Nanobody substitutions against a putative Pseudomonas acyl carrier protein

The target is a putative acyl carrier protein from Pseudomonas: MNASVAQTCIESKVIALLSGYFPTSQGKIGRCSRLVEDLNVDSVDVVEIIIMLDEAFNVDLPPYQVEAWNSVSDIIHSVAAARGA

The starting nanobody, numbered sequentially along its chain: QVQLVESGGGLVQVGGSLRLSCVVSGSISSTYSVGWYRQAPGKRREMVADILRNGRLLYAGSVKGRFTISRDNAKKTSYLQMNNVKPEDTGVYYCRLFDRNRYWGQGTQVTVSS

All structures and binding effects here are computed rather than measured, and may be mistaken.

Problem. Would I28T, V34M, R100K and N101R in the nanobody disrupt binding to the target?

Solution. Yes, predicted binding is weaker, and the starting design remains the template, the best design so far. None of these CDR1 and CDR3 residues touches the target steadily beforehand, and the variant cannot be placed with confidence, so contacts do not explain the loss.

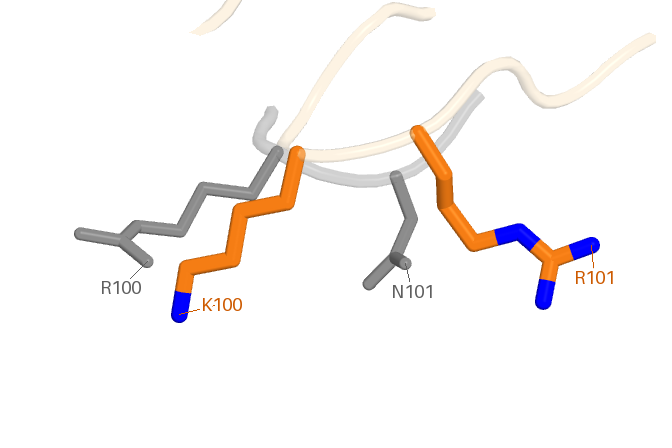
R100K and N101R overlaid on the template's pose, with old side chains gray, new ones orange and no target residue (otherwise blue) near enough to draw. Each close-up shows one of several predicted models, with close polar atoms joined by dashes; the text follows the consensus of the predictions, so the two can differ.

Problem. For the R56Y, F98I, R102N variant, in which direction does binding move?

Solution. Downward: modelled binding deteriorates, and the template stays. In the template, R56 lies against target D60 and hydrogen-bonds to the backbone of target L61, F98 rests on target I51, and R102 forms a salt bridge with target E48. Removing two arginines from beside acidic residues is probably costly, although the smaller side chain at 98 may share the blame.

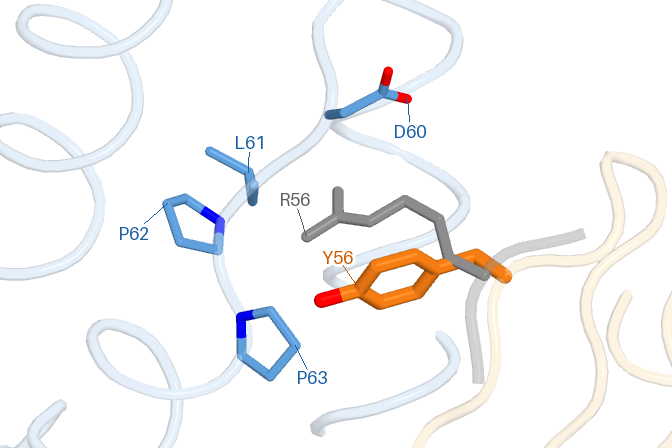
R56Y overlaid on the template's pose, with target D60, L61, P62 and P63.

Problem. Is the N54D, R96Q, F98L variant better, worse or the same as the template for binding?

Solution. Worse, by prediction, so it is set aside. Binder N54 hydrogen-bonds to target D60, which an aspartate would probably repel. R96Q removes a charge paired with target E48, and F98L takes the aromatic ring off target I51. Any of these could matter.

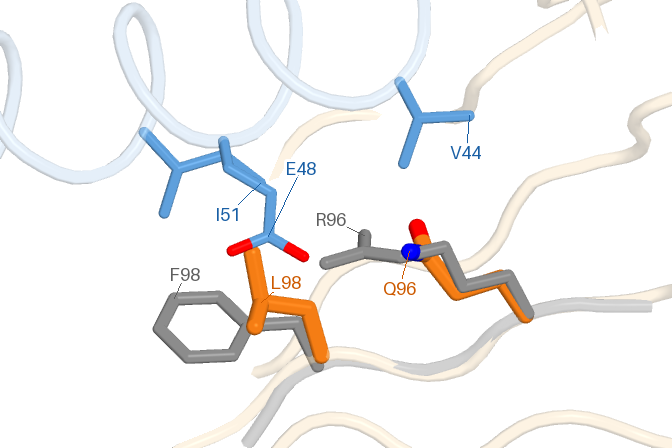
F98L and R96Q overlaid on the template's pose, with target V44, E48 and I51.

Problem. Tell me whether S33E, L58Y and F98L affect how the nanobody binds.

Solution. They seem to: predicted binding weakens, and the template is kept. Binder S33 only grazes target I51, F98 lies against that same residue, and L58 sits on target P63. Tyrosine may fit the proline less well, or leucine may cover the isoleucine poorly, but the variant has no reliable pose to settle this.

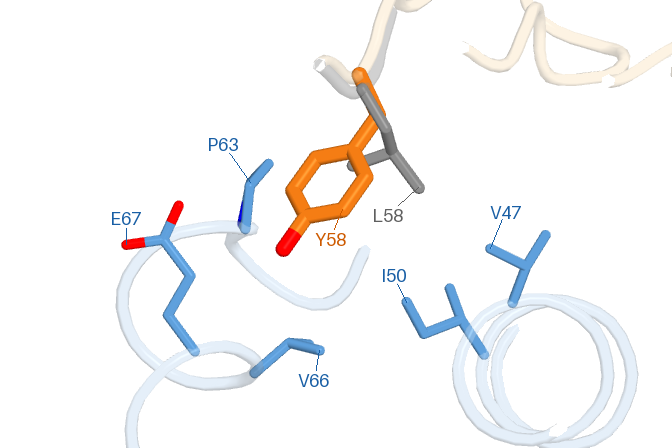
L58Y overlaid on the template's pose, with target V47, I50, P63, V66 and E67.

Problem. If we make I28V, N54W, R56D and R100K, do we lose affinity?

Solution. No, we gain predicted affinity, and all four substitutions enter the template. Where binder N54 hydrogen-bonds to target D60, W54 spreads over target D54, N58, V59 and D60, with hydrogen bonds to D54 and the V59 backbone. Binder D56 gives up the arginine's bond to target L61 and rests on target P63, close to the like charge of target D60. Positions 28 and 100 make no steady contact before or after.

Nearby, binder L52 moves from target I51 to I50, and binder R53 leaves target E55 for a salt bridge with target D54. Framework R44 loses its hydrogen bond to target N40. The broad tryptophan ring plausibly outweighs these losses, though it is not tested alone.

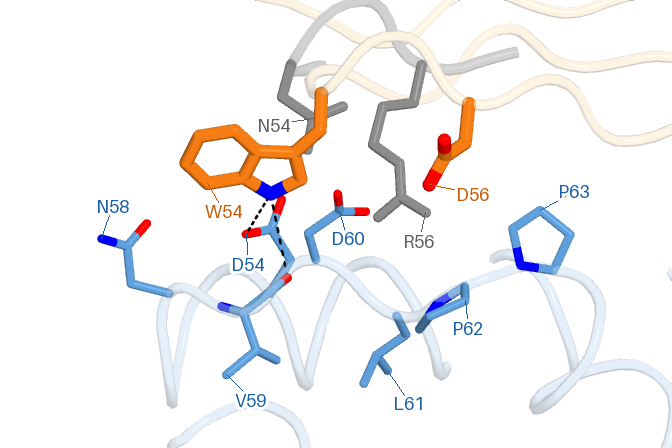
R56D and N54W, with target D54 and the stretch from N58 to P63.

Problem. What do S33R, D56L and L57G do to affinity for the target?

Solution. They reduce predicted affinity sharply and are dropped. Binder S33 and L57 only brush target I51 and P63, respectively. Replacing D56, which rests on that proline, should ease repulsion from target D60, yet no credible complex emerges. Arginine might crowd the interface, or glycine might loosen CDR2.

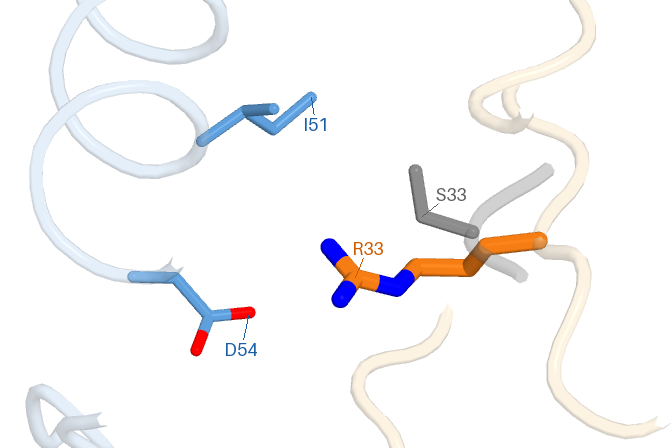
S33R overlaid on the template's pose, with target I51 and D54.

Problem. Would L52D, D56G and R102G disrupt binding?

Solution. Yes, modelled binding is severely disrupted, and the template stands. L52D puts a charge where leucine meets the hydrophobic target I50. The glycines remove the side chains that touch target P63 and pair with target E48. Lost packing and a more negative binder facing an acidic surface are both likely costs.

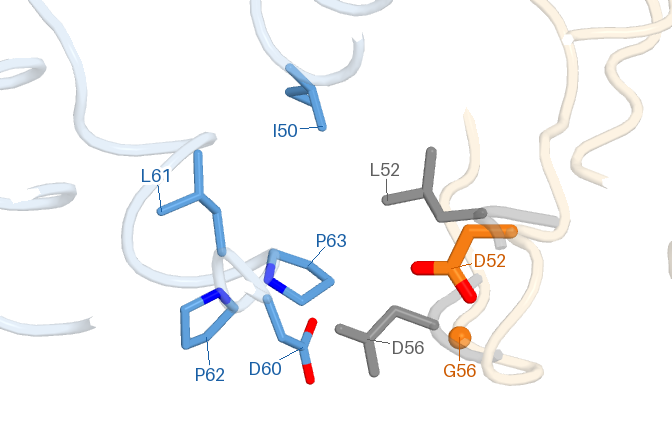
L52D and D56G overlaid on the template's pose, with target I50 and D60 through P63.

Problem. For the F98Y, N101K variant, indicate the direction of any change in binding.

Solution. Upward: predicted binding improves greatly, and this variant becomes the template. Y98 keeps an aromatic ring on target I51 and also reaches target E55, lying against it and forming a hydrogen bond. Binder position 101 has no steady contact as either residue. The added hydroxyl is therefore the likelier cause, although lysine's charge could help at a distance.

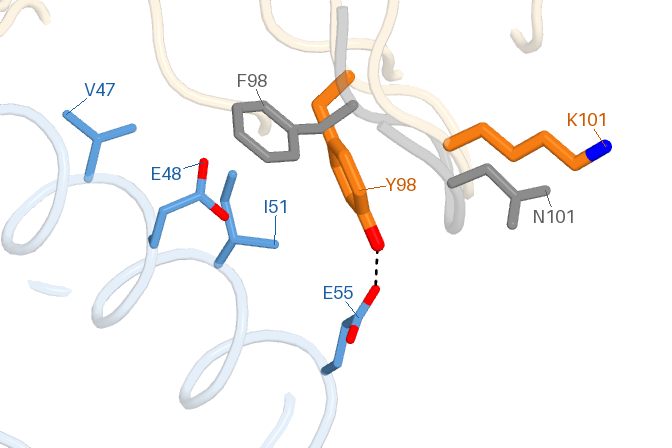
F98Y and N101K, with target V47, E48, I51 and E55.

Problem. Can you tell me whether the S33E, L57F variant binds better, worse or the same as the template?

Solution. Much worse, as computed, so the template is unchanged. Binder S33 has no lasting contact here, and L57 only skims target P63, so there is little to lose directly. The variant has no dependable pose, and perhaps the added charge or bulk fits these surroundings poorly.

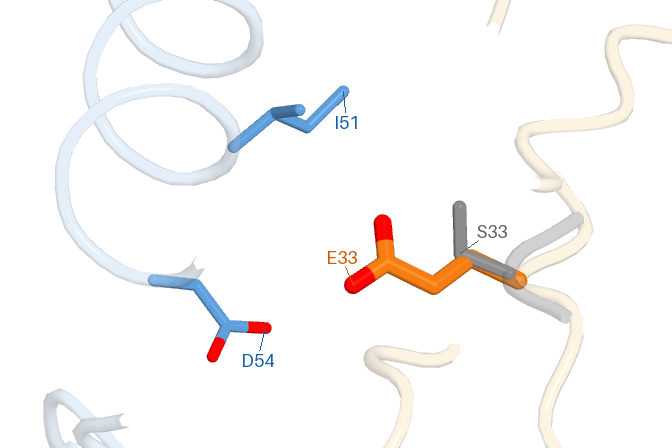
S33E overlaid on the template's pose, with target I51 and D54.

Problem. Tell me whether W54E, L57D and Y98A affect binding.

Solution. They seem to: predicted binding weakens greatly, and none is kept. The variant loses the tryptophan lying across target D54 and the N58 to D60 loop, and the tyrosine spanning target I51 and E55. Its new carboxylates may add repulsion, especially at binder position 54, beside the target's aspartates.

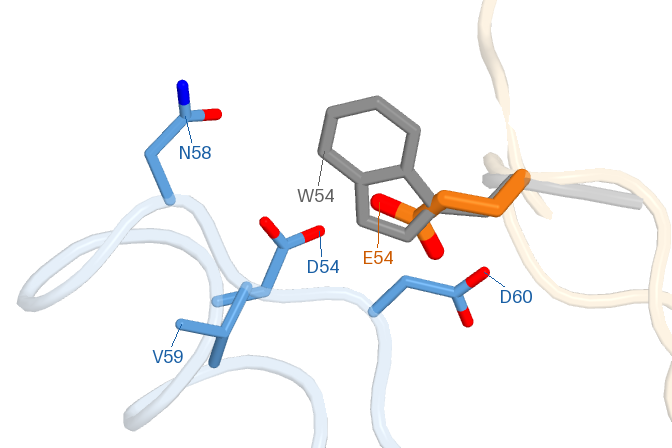
W54E overlaid on the template's pose, with target D54, N58, V59 and D60.

Problem. If we make W54I and R102K, do we lose affinity?

Solution. Yes, predicted affinity falls steeply, and the template holds. Isoleucine is hydrophobic but lacks the flat ring and hydrogen-bond donor that tryptophan offers the target around D54 and V59. Lysine keeps the charge facing target E48 but lacks arginine's reach and forked tip. Shape apparently matters at one or both positions.

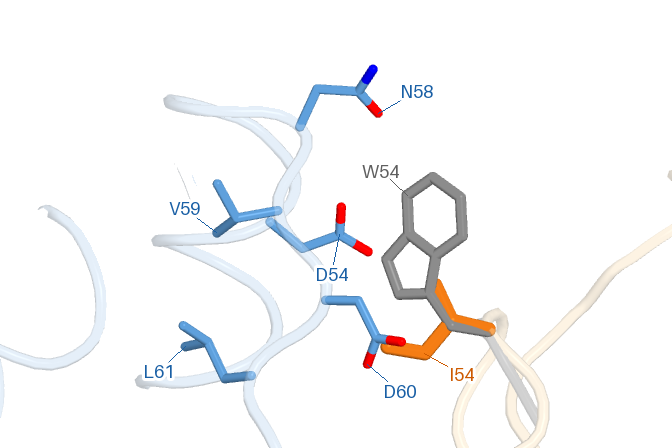
W54I overlaid on the template's pose, with target D54 and N58 through L61.

Problem. Please excuse the basic question, but what do D56E and Y59F do to affinity?

Solution. They greatly reduce computed affinity and are discarded. Binder D56 rests on target P63 near target D60, and a longer acid might bring the like charges closer. Binder Y59, which loses its hydroxyl, only just reaches target E67. These contacts do not readily explain so large a loss.

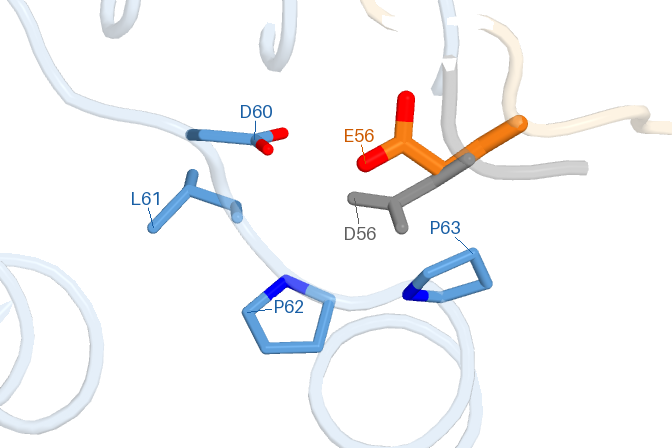
D56E, with target D60, L61, P62 and P63.

Problem. Would S33E, L57F and R96G disrupt binding?

Solution. No, they enhance predicted binding, and all three join the template. E33 lies against target I51, where serine makes no steady contact, while F57 brushes target P63 as leucine does. G96 gives up a salt bridge to target E48, and binder R102 keeps its own, with less packing.

S33E and L57F without R96G do much worse on the same template, so R96G makes the difference in this combination. Perhaps removing the arginine makes room for E33 or prevents an unhelpful pairing within the nanobody. Whether R96G helps alone is unknown.

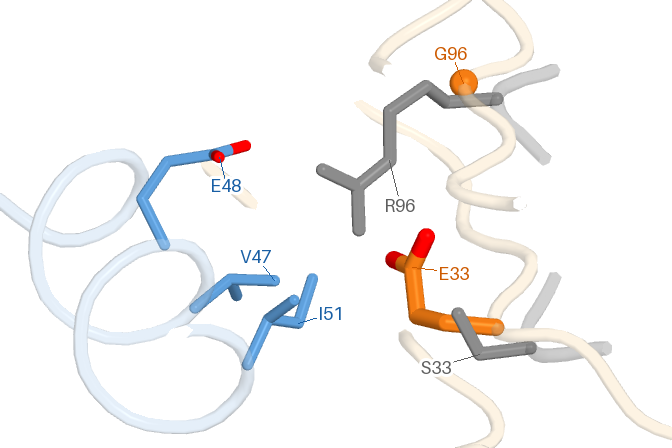
R96G and S33E, with target V47, E48 and I51.

Problem. For the Y59F, R102Q variant, which way does binding move?

Solution. Downward: modelled binding deteriorates greatly, and the template is retained. The nanobody adopts a different pose, with Q102 making no steady contact and position 59 grazing target A16 instead of E67. With R96 gone, R102 supplies the remaining salt bridge to target E48, so neutralizing it may release an anchor. However, Y59F also appears in an earlier large loss and may contribute.

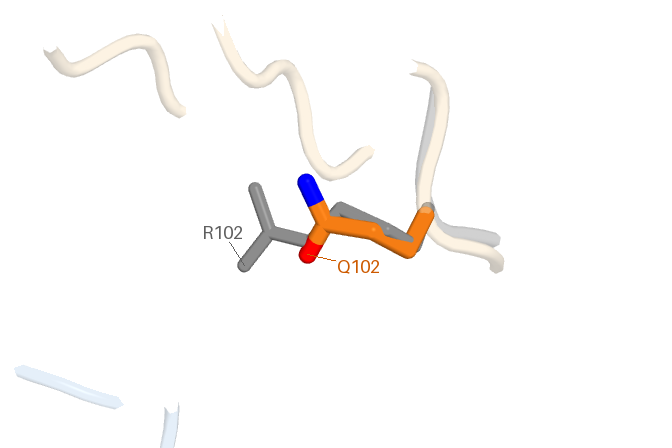
R102Q with the template overlaid on the variant's pose, and no target residue near enough to draw.

Problem. Is the D56E, L58I, Y98L variant better, worse or the same for binding?

Solution. Far worse in the prediction, so it is not adopted. Leucine cannot reproduce the hydrogen bond from Y98 to target E55 or lay a ring on target I51. Binder D56 and L58 both touch target P63, and reshaping them may disturb that fit. The variant's placement is too uncertain to show new contacts.

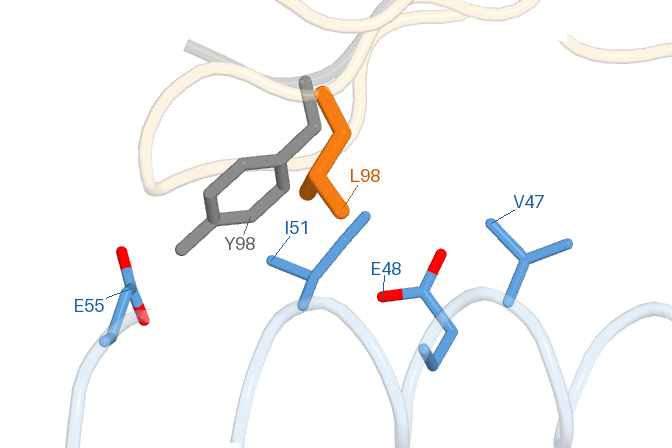
Y98L overlaid on the template's pose, with target V47, E48, I51 and E55.

Problem. What do L52F, W54P and D56L do to affinity?

Solution. They lower predicted affinity greatly, and the template stays. F52 settles against target V47, I50 and I51, whereas leucine only skims I50, L61 and P63. Binder position 56 shifts from target P63 to D60. But P54 keeps none of the tryptophan's contacts, in this template with target I50, D54, D60 and L61. That loss, perhaps with proline distorting CDR2, probably outweighs the new packing.

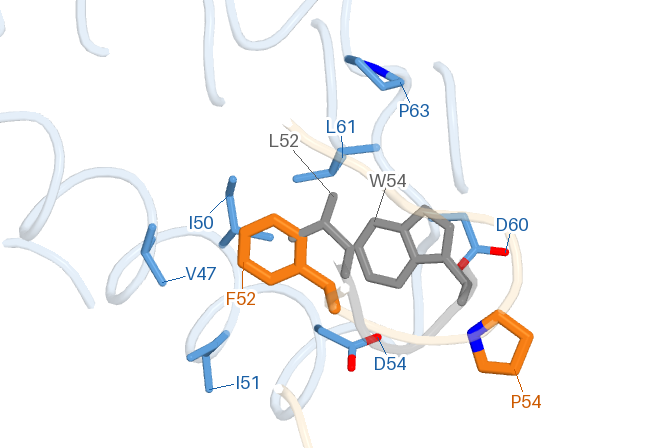
W54P and L52F, with target V47, I50, I51, D54, D60, L61 and P63.

The best design overall carries I28V, S33E, N54W, R56D, L57F, R96G, F98Y, R100K and N101K. It has a confidently modelled interface and is predicted to bind far better than the start: QVQLVESGGGLVQVGGSLRLSCVVSGSVSSTYEVGWYRQAPGKRREMVADILRWGDFLYAGSVKGRFTISRDNAKKTSYLQMNNVKPEDTGVYYCGLYDKKRYWGQGTQVTVSS

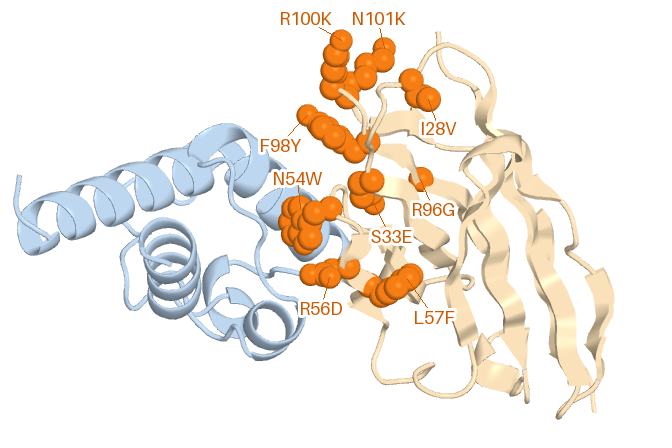
The final complex, with the target pale blue, the binder pale orange and side chains that differ from the start as orange spheres.

The predictions favor a binder that covers the target's hydrophobic helical residues and pairs with the acids around them. They favor tryptophan at binder position 54, against target I50, D54, D60 and L61, and tyrosine at 98, covering target I51 and hydrogen-bonding to E55, although each arrives with other substitutions. Framework Y37 and R45 cover target V44, framework M47 covers target S43 and V47, and binder D56 and L58 rest on target P63. Positive side chains supply the salt bridges: binder R44 to target D42, R53 to target D54 and D60, K64 to target E67, and R102 to target E48.

The predictions disfavor variants that replace binder W54 or R102, remove the ring at 98 or carry Y59F, though none of these changes is tested alone. More positive charge is not always favored either: the E33 and F57 pair does well with glycine at binder position 96, and is best avoided while arginine remains there.